Engineer: The target is the ADP-ribose pyrophosphatase YjhB, a NUDIX family enzyme from Actinomycetes, with this sequence: MAKPGSYVLGATCVAFEARGRVLLNLRRSPERWELPGGLVETGEAIHDAAERETFEETGVVVRVRGLIGMYQHPSRGILAGLFVADHVTGEPGPSDESISAEWVEVETALDRLHPLYKPRLQDVLAAQRTATLRIHEGQRQLAQLLPCDNPAARRGGRTSGPRCELRATMPGERS

The starting design is a 70-residue minibinder: MKLRVKMVAQGVDLSEVLKDDKRIAKKEGNILTAEYSLEDLKELRRADKKMKKRVRKKGGSFVITRIEKV

Here is the predicted structure of the unmutated complex.
Amino acid sequence: MAKPGSYVLGATCVAFEARGRVLLNLRRSPERWELPGGLVETGEAIHDAAERETFEETGVVVRVRGLIGMYQHPSRGILAGLFVADHVTGEPGPSDESISAEWVEVETALDRLHPLYKPRLQDVLAAQRTATLRIHEGQRQLAQLLPCDNPAARRGGRTSGPRCELRATMPGERS
Amino acid sequence: MKLRVKMVAQGVDLSEVLKDDKRIAKKEGNILTAEYSLEDLKELRRADKKMKKRVRKKGGSFVITRIEKV
Repeated sequence: MAKPGSYVLGATCVAFEARGRVLLNLRRSPERWELPGGLVETGEAIHDAAERETFEETGVVVRVRGLIGMYQHPSRGILAGLFVADHVTGEPGPSDESISAEWVEVETALDRLHPLYKPRLQDVLAAQRTATLRIHEGQRQLAQLLPCDNPAARRGGRTSGPRCELRATMPGERS
Repeated sequence: MKLRVKMVAQGVDLSEVLKDDKRIAKKEGNILTAEYSLEDLKELRRADKKMKKRVRKKGGSFVITRIEKV
């Protein structure tokens, strides 16, 4: 077929709380430990979808700090963005899609995560800087995340240094 | 401490699905802004599910786009 495949856009979130534990959820069907995430809705910015899906699946309110990378599943027709985020409020708990959700020590999370998600957590921990994301309609920019030091970096760089706060926000779109 | 919640509905007239809710602070076209206390996050999750269901019955979509402390 000459038409491009109908990829759906996904968003996945690696969220950290103040002690450095990462948010995981235990998916109900199939049963597996995952990073929170889901499909981006039409009209929704991809980083907003990452925050929304995290809240829906875990009850935790998070704020995306930056884009880490993209992950493609050609045979499934999925392209997913991976974001690093900070905890804002709320406690992890079960949902319709998740048996449970937990703050998990990073080393435990690496052992526990389904193999699909383990490399994503590894990538967030290794990345020194975040990437550019721009959301626009025509020539009008609606939002952006600009590159900054990755607050989650654990090796060779900062793990608690300056963060991508406010630099990723355009005026009037995110405070 | 409060949470400000921004929500967007598409493909539906909000007047047809919106019920009285004291938490709704502002309605601007298809955008709703509501305020919740931090203690009411479980209520927010329930309200979100109910509104998604109502809007879906009308052929639309409803999502929370932002939750922030205020």

How does it sit on the target?

Analyst: Every structure and outcome discussed here is a prediction from a structural model, plausible but unconfirmed by measurement. The binder mainly uses its first helix and fourth strand. Leu41, Leu44 and Arg45 from the helix, with Ile64 and Ile67 from the strand, gather around the target's Phe55. The binder's Lys49, Lys52 and Arg66 form salt bridges with the target's Asp96, Glu56 and Glu51, respectively. Each trial is compared with the template, meaning the best design so far.

Engineer: What happens with asparagine in place of the binder's Leu3 and leucine in place of its Gln10?

Analyst: The pair is expected to reduce affinity, so the starting design remains the template. Both positions lie in the first strand, where Leu3 grazes the target's Thr89 and Gln10 its Thr42. The variant cannot be placed reliably on the target, so contacts offer no explanation, and neither change can be singled out.

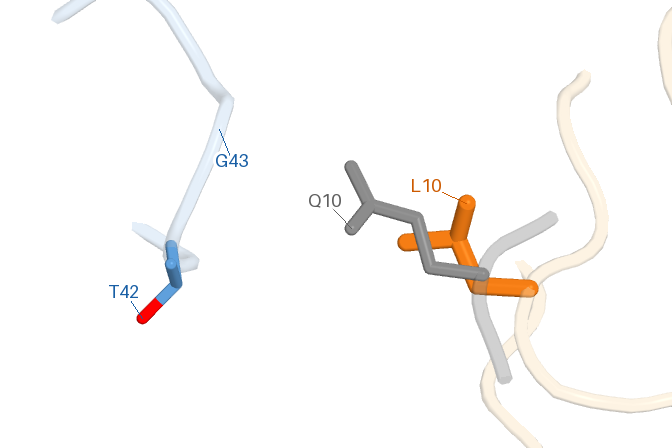
Leucine in place of Gln10 near the target's Thr42 and Gly43, with the old side chain gray, the new one orange and target residues blue. These views use one predicted model apiece and draw its polar contacts as dashes; the text goes by what most predictions agree on, which may be fewer bonds.

Engineer: And lysine in place of Val8?

Analyst: That design is predicted to bind far more tightly and becomes the template. Val8, in the first strand, has no lasting contact with the target, whereas lysine hydrogen bonds to the backbone of the target's Gly43. The longer side chain probably helps by reaching a loop that valine cannot.

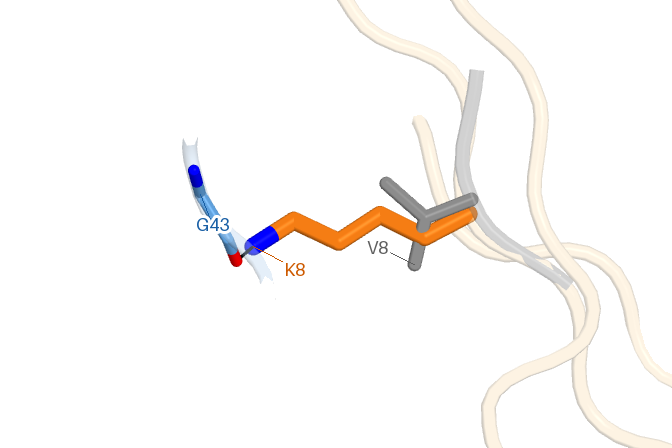
Lysine in place of Val8, with the target's Gly43.

Engineer: How about leucine in place of Lys8, together with histidine in place of Arg56?

Analyst: These changes are predicted to be harmless but bring no clear gain, and the template stays. Leucine trades the hydrogen bond for packing against the target's Gly43 and Glu44. In the helix, Arg56 only brushes the target's Glu41, and histidine finds no regular partner. Elsewhere, the binder's Gln10, Leu41 and Arg66 gain contacts while its Ile64 leaves the target's Phe55. Packing may substitute for the hydrogen bond at position 8, though the two changes could also offset each other.

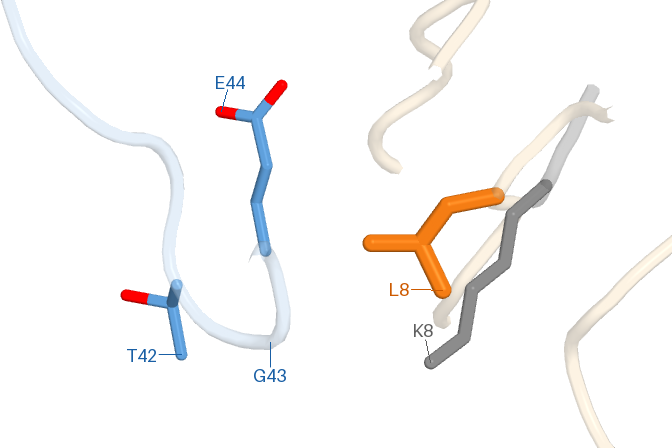
Leucine in place of Lys8, with the target's Thr42, Gly43 and Glu44.

Engineer: What about asparagine in place of Arg56 and arginine in place of Val63?

Analyst: Together they are expected to enhance affinity, and both enter the template. Val63, in the fourth strand, rests against the target's Glu41 and Arg52. Arginine still lies against Arg52, but also forms salt bridges with the target's Glu41 and Glu44 and a hydrogen bond to its Gly43 backbone. Asn56 makes no persistent contact. A positive charge beside this acidic loop is the likelier cause, although this trial does not separate the two changes.

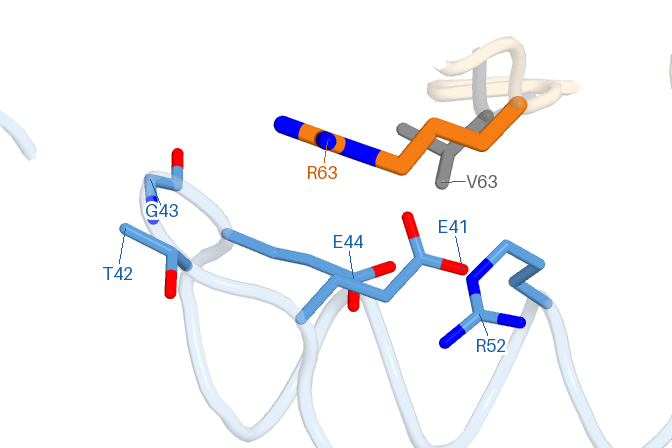
Arginine in place of Val63, with the target's Glu41, Gly43, Glu44 and Arg52.

Engineer: Suppose valine goes back in place of the binder's Arg63, with Asn56 kept.

Analyst: The reversal is expected to hurt, so arginine stays. Valine again packs against the target's Glu41 and Arg52, without arginine's salt bridges or hydrogen bond. The binder's Lys8 regains its bond to the target's Gly43, which the template lacks, and its Lys52 and Arg66 pick up salt bridges, but these apparently do not compensate. This isolates a predicted benefit from the arginine itself.

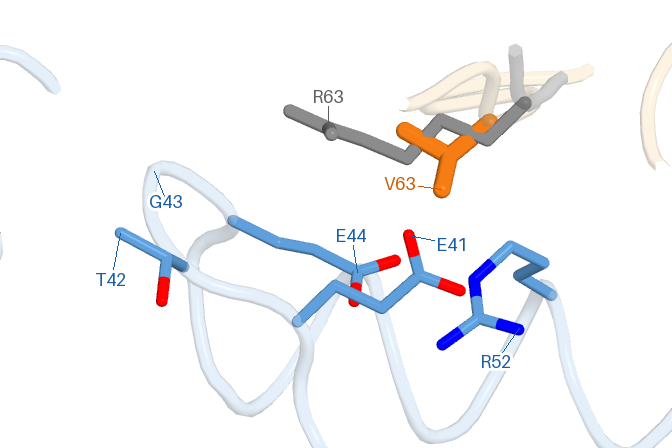
Valine in place of the binder's Arg63, with the target's Glu41, Gly43, Glu44 and Arg52.

Engineer: What does glutamate in place of Leu38 do?

Analyst: It is predicted to be advantageous and is carried forward. Leucine in this binder loop lies against the target's Thr89, and glutamate keeps that contact while adding a hydrogen bond to it. The gain might come from that bond, or simply from removing a large hydrophobic side chain beside a polar residue.

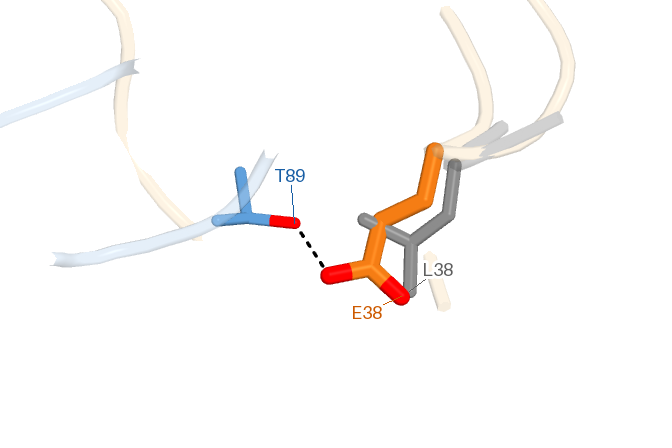
Glutamate in place of Leu38, with the target's Thr89.

Engineer: And alanine in place of Ile64?

Analyst: This variant is predicted to bind far more weakly, so the template keeps isoleucine. From the fourth strand, Ile64 presses against the target's Phe55, while alanine only skims the target's Arg52. A methyl group is presumably too small to cover the aromatic ring, leaving a gap in the hydrophobic center of the interface.

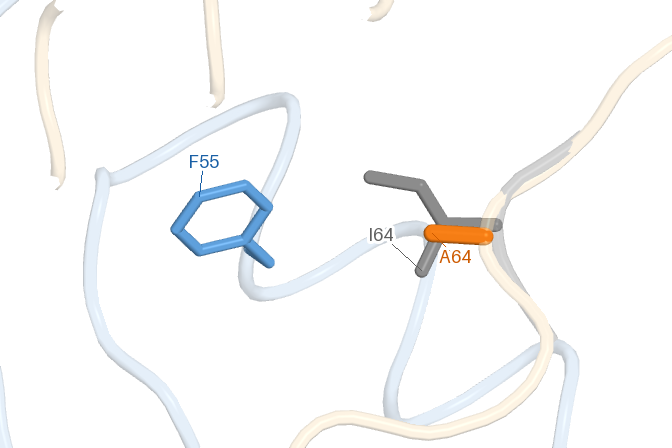
Alanine in place of Ile64, with the target's Phe55.

Engineer: How does lysine in place of Arg45 fare?

Analyst: It is predicted to be tolerated, with affinity about level, and is not adopted. This helix arginine packs against the target's Phe55 and Gly59 and hydrogen bonds to the backbone of its Glu56 and Pro94. Lysine retains the Phe55 and Pro94 contacts, which suggests that a long aliphatic stem with a positive tip is enough here.

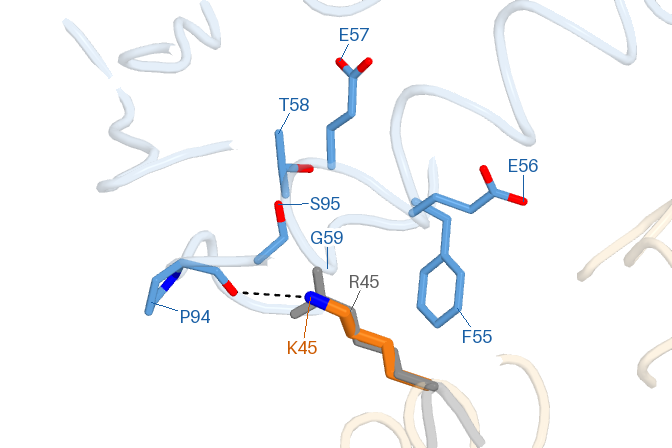
Lysine in place of Arg45, with target residues including Phe55, Glu56, Gly59 and Pro94.

Engineer: What about methionine in place of Lys52, along with valine in place of Ile67?

Analyst: The combination is predicted to be very damaging, and neither change is kept. In the helix, methionine cannot make lysine's salt bridge to the target's Glu56. In the fourth strand, valine still touches the target's Phe55 and Val61 but loses the backbone hydrogen bond to the target's Arg63. Among other shifts, the binder's Leu44 comes off Phe55. This trial alone cannot divide the cost between the two changes.

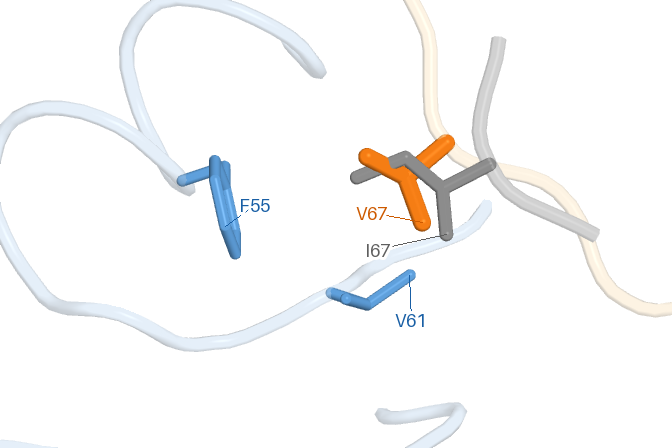
Valine in place of Ile67, with the target's Phe55 and Val61.

Engineer: And asparagine in place of Thr65?

Analyst: Predicted affinity is essentially unchanged, so threonine remains. Either residue at this fourth-strand position makes only glancing contact with the target's Asp48, which may be why exchanging one small polar side chain for another matters little. The binder's Arg66 gains a salt bridge to that aspartate, with no evident benefit.

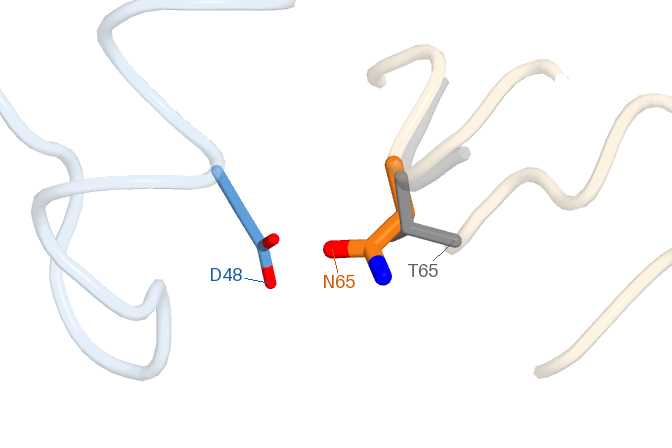
Asparagine in place of Thr65, with the target's Asp48.

Engineer: What comes of tyrosine in place of Lys49?

Analyst: It is expected to reduce affinity, and the template holds. Lysine reaches from the helix to form a salt bridge with the target's Asp96, whereas tyrosine merely leans on it. Losing the charge pair probably outweighs the new contacts that the binder's Met1 and Arg45 make elsewhere.

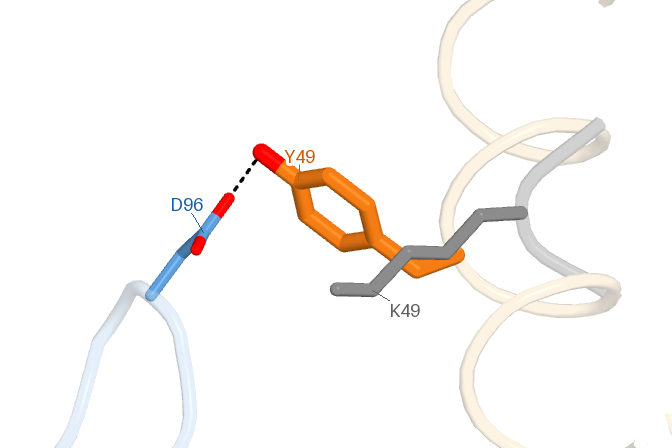
Tyrosine in place of Lys49, with the target's Asp96.

Engineer: How about aspartate in place of the binder's Arg63?

Analyst: That change is predicted to be harmful and is set aside. Aspartate still touches the target's Arg52, but the salt bridges to the target's Glu41 and Glu44 disappear, and a negative charge now sits near its Glu41 and Glu56. Repulsion may contribute, though neutral valine also falls short, so the loss of arginine's interactions is the likely common cause.

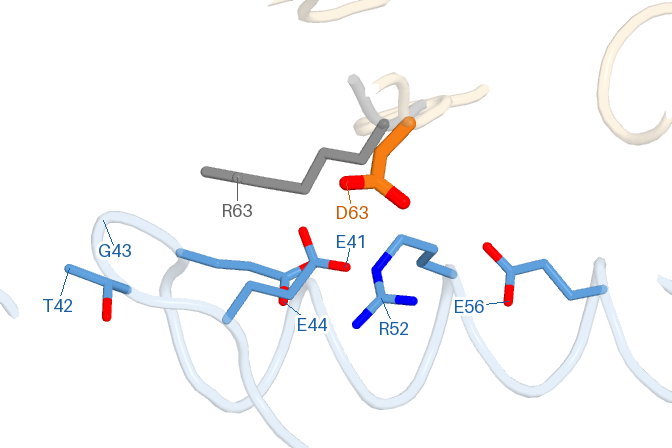
Aspartate in place of the binder's Arg63, with the target's Glu41, Glu44, Arg52 and Glu56.

Engineer: What does valine in place of Ile67 do on its own?

Analyst: It is expected to hurt badly, so isoleucine stays. Valine keeps contact with the target's Val61 but loses both the packing on its Phe55 and the backbone hydrogen bond to its Arg63. That bond is missing in both valine variants, so isoleucine's extra carbon may help seat the strand for backbone pairing. This change could account for the earlier paired result, which leaves the value of the binder's Lys52 unsettled.

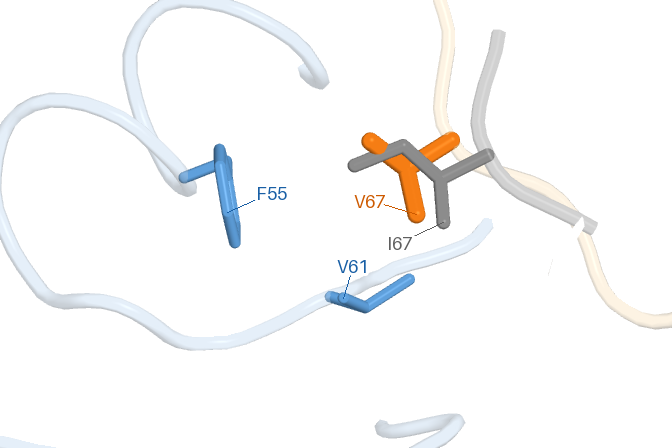
Valine in place of Ile67 as a single change, with the target's Phe55 and Val61.

Engineer: And alanine in place of Glu38?

Analyst: Alanine is predicted to be harmless, though no improvement, and glutamate is retained. The hydrogen bond to the target's Thr89 goes and alanine hardly reaches that residue, while the binder's Met1 settles against it. The bond therefore looks dispensable, and glutamate's earlier gain may owe more to the removal of leucine.

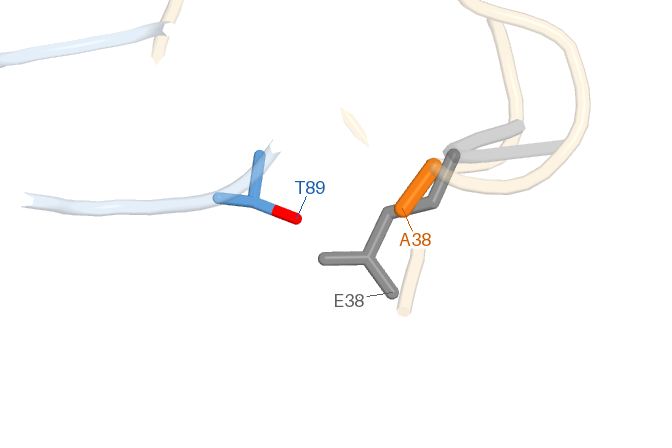
Alanine in place of Glu38, with the target's Thr89.

Engineer: What about histidine in place of Lys49?

Analyst: The design is predicted to bind more weakly, so lysine stays. Histidine, shorter and mostly uncharged, scarcely meets the target's Asp96. As with tyrosine, the binder's Arg45 gains contacts with the target's Glu57 and Thr58, yet these do not seem to replace the salt bridge.

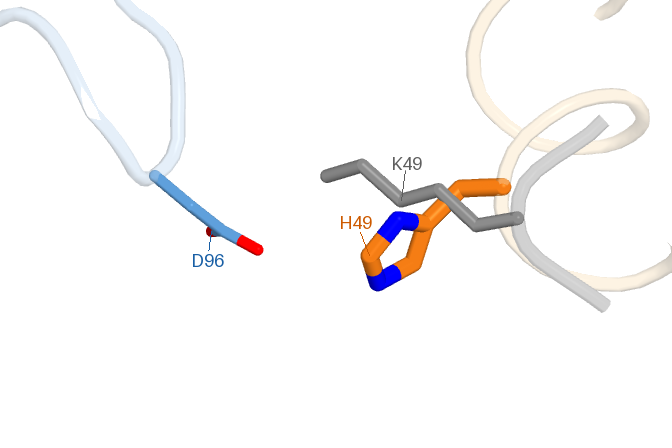
Histidine in place of Lys49, with the target's Asp96.

Engineer: Which design comes out best overall?

Analyst: The one carrying Lys8, Glu38, Asn56 and Arg63. It is predicted to bind far more tightly than the start, with a confidently modelled interface. Its sequence is: MKLRVKMKAQGVDLSEVLKDDKRIAKKEGNILTAEYSEEDLKELRRADKKMKKRVNKKGGSFRITRIEKV

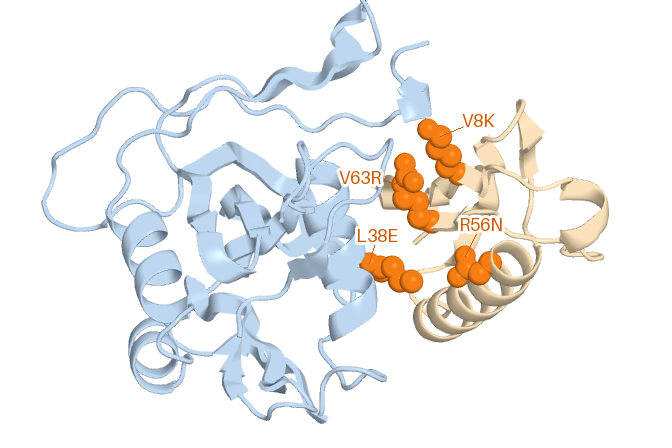
The whole final complex, with the target pale blue, the binder pale orange and the side chains that differ from the start as orange spheres.

Engineer: So what does this target want from a binder?

Analyst: The predictions favor close hydrophobic cover for the target's Phe55 and Val61. The binder's Ile64 and Ile67 are central, and shortening either is expected to cost a great deal. Its Leu41 and Leu44 share that patch, though no trial varies them, and position 45 accepts arginine or lysine.

Around this center, the predictions favor long positive side chains facing acidic loops: binder Arg63 for the target's Glu41 and Glu44, and binder Lys49 for its Asp96. Binder position 8 does better with lysine than valine, although its hydrogen bond does not persist in the final design and leucine may serve too. Position 38 suits glutamate or alanine over leucine. The changes to avoid are those that shrink the two isoleucines, disturb the backbone pairing at position 67, or take the positive charge from position 49 or 63.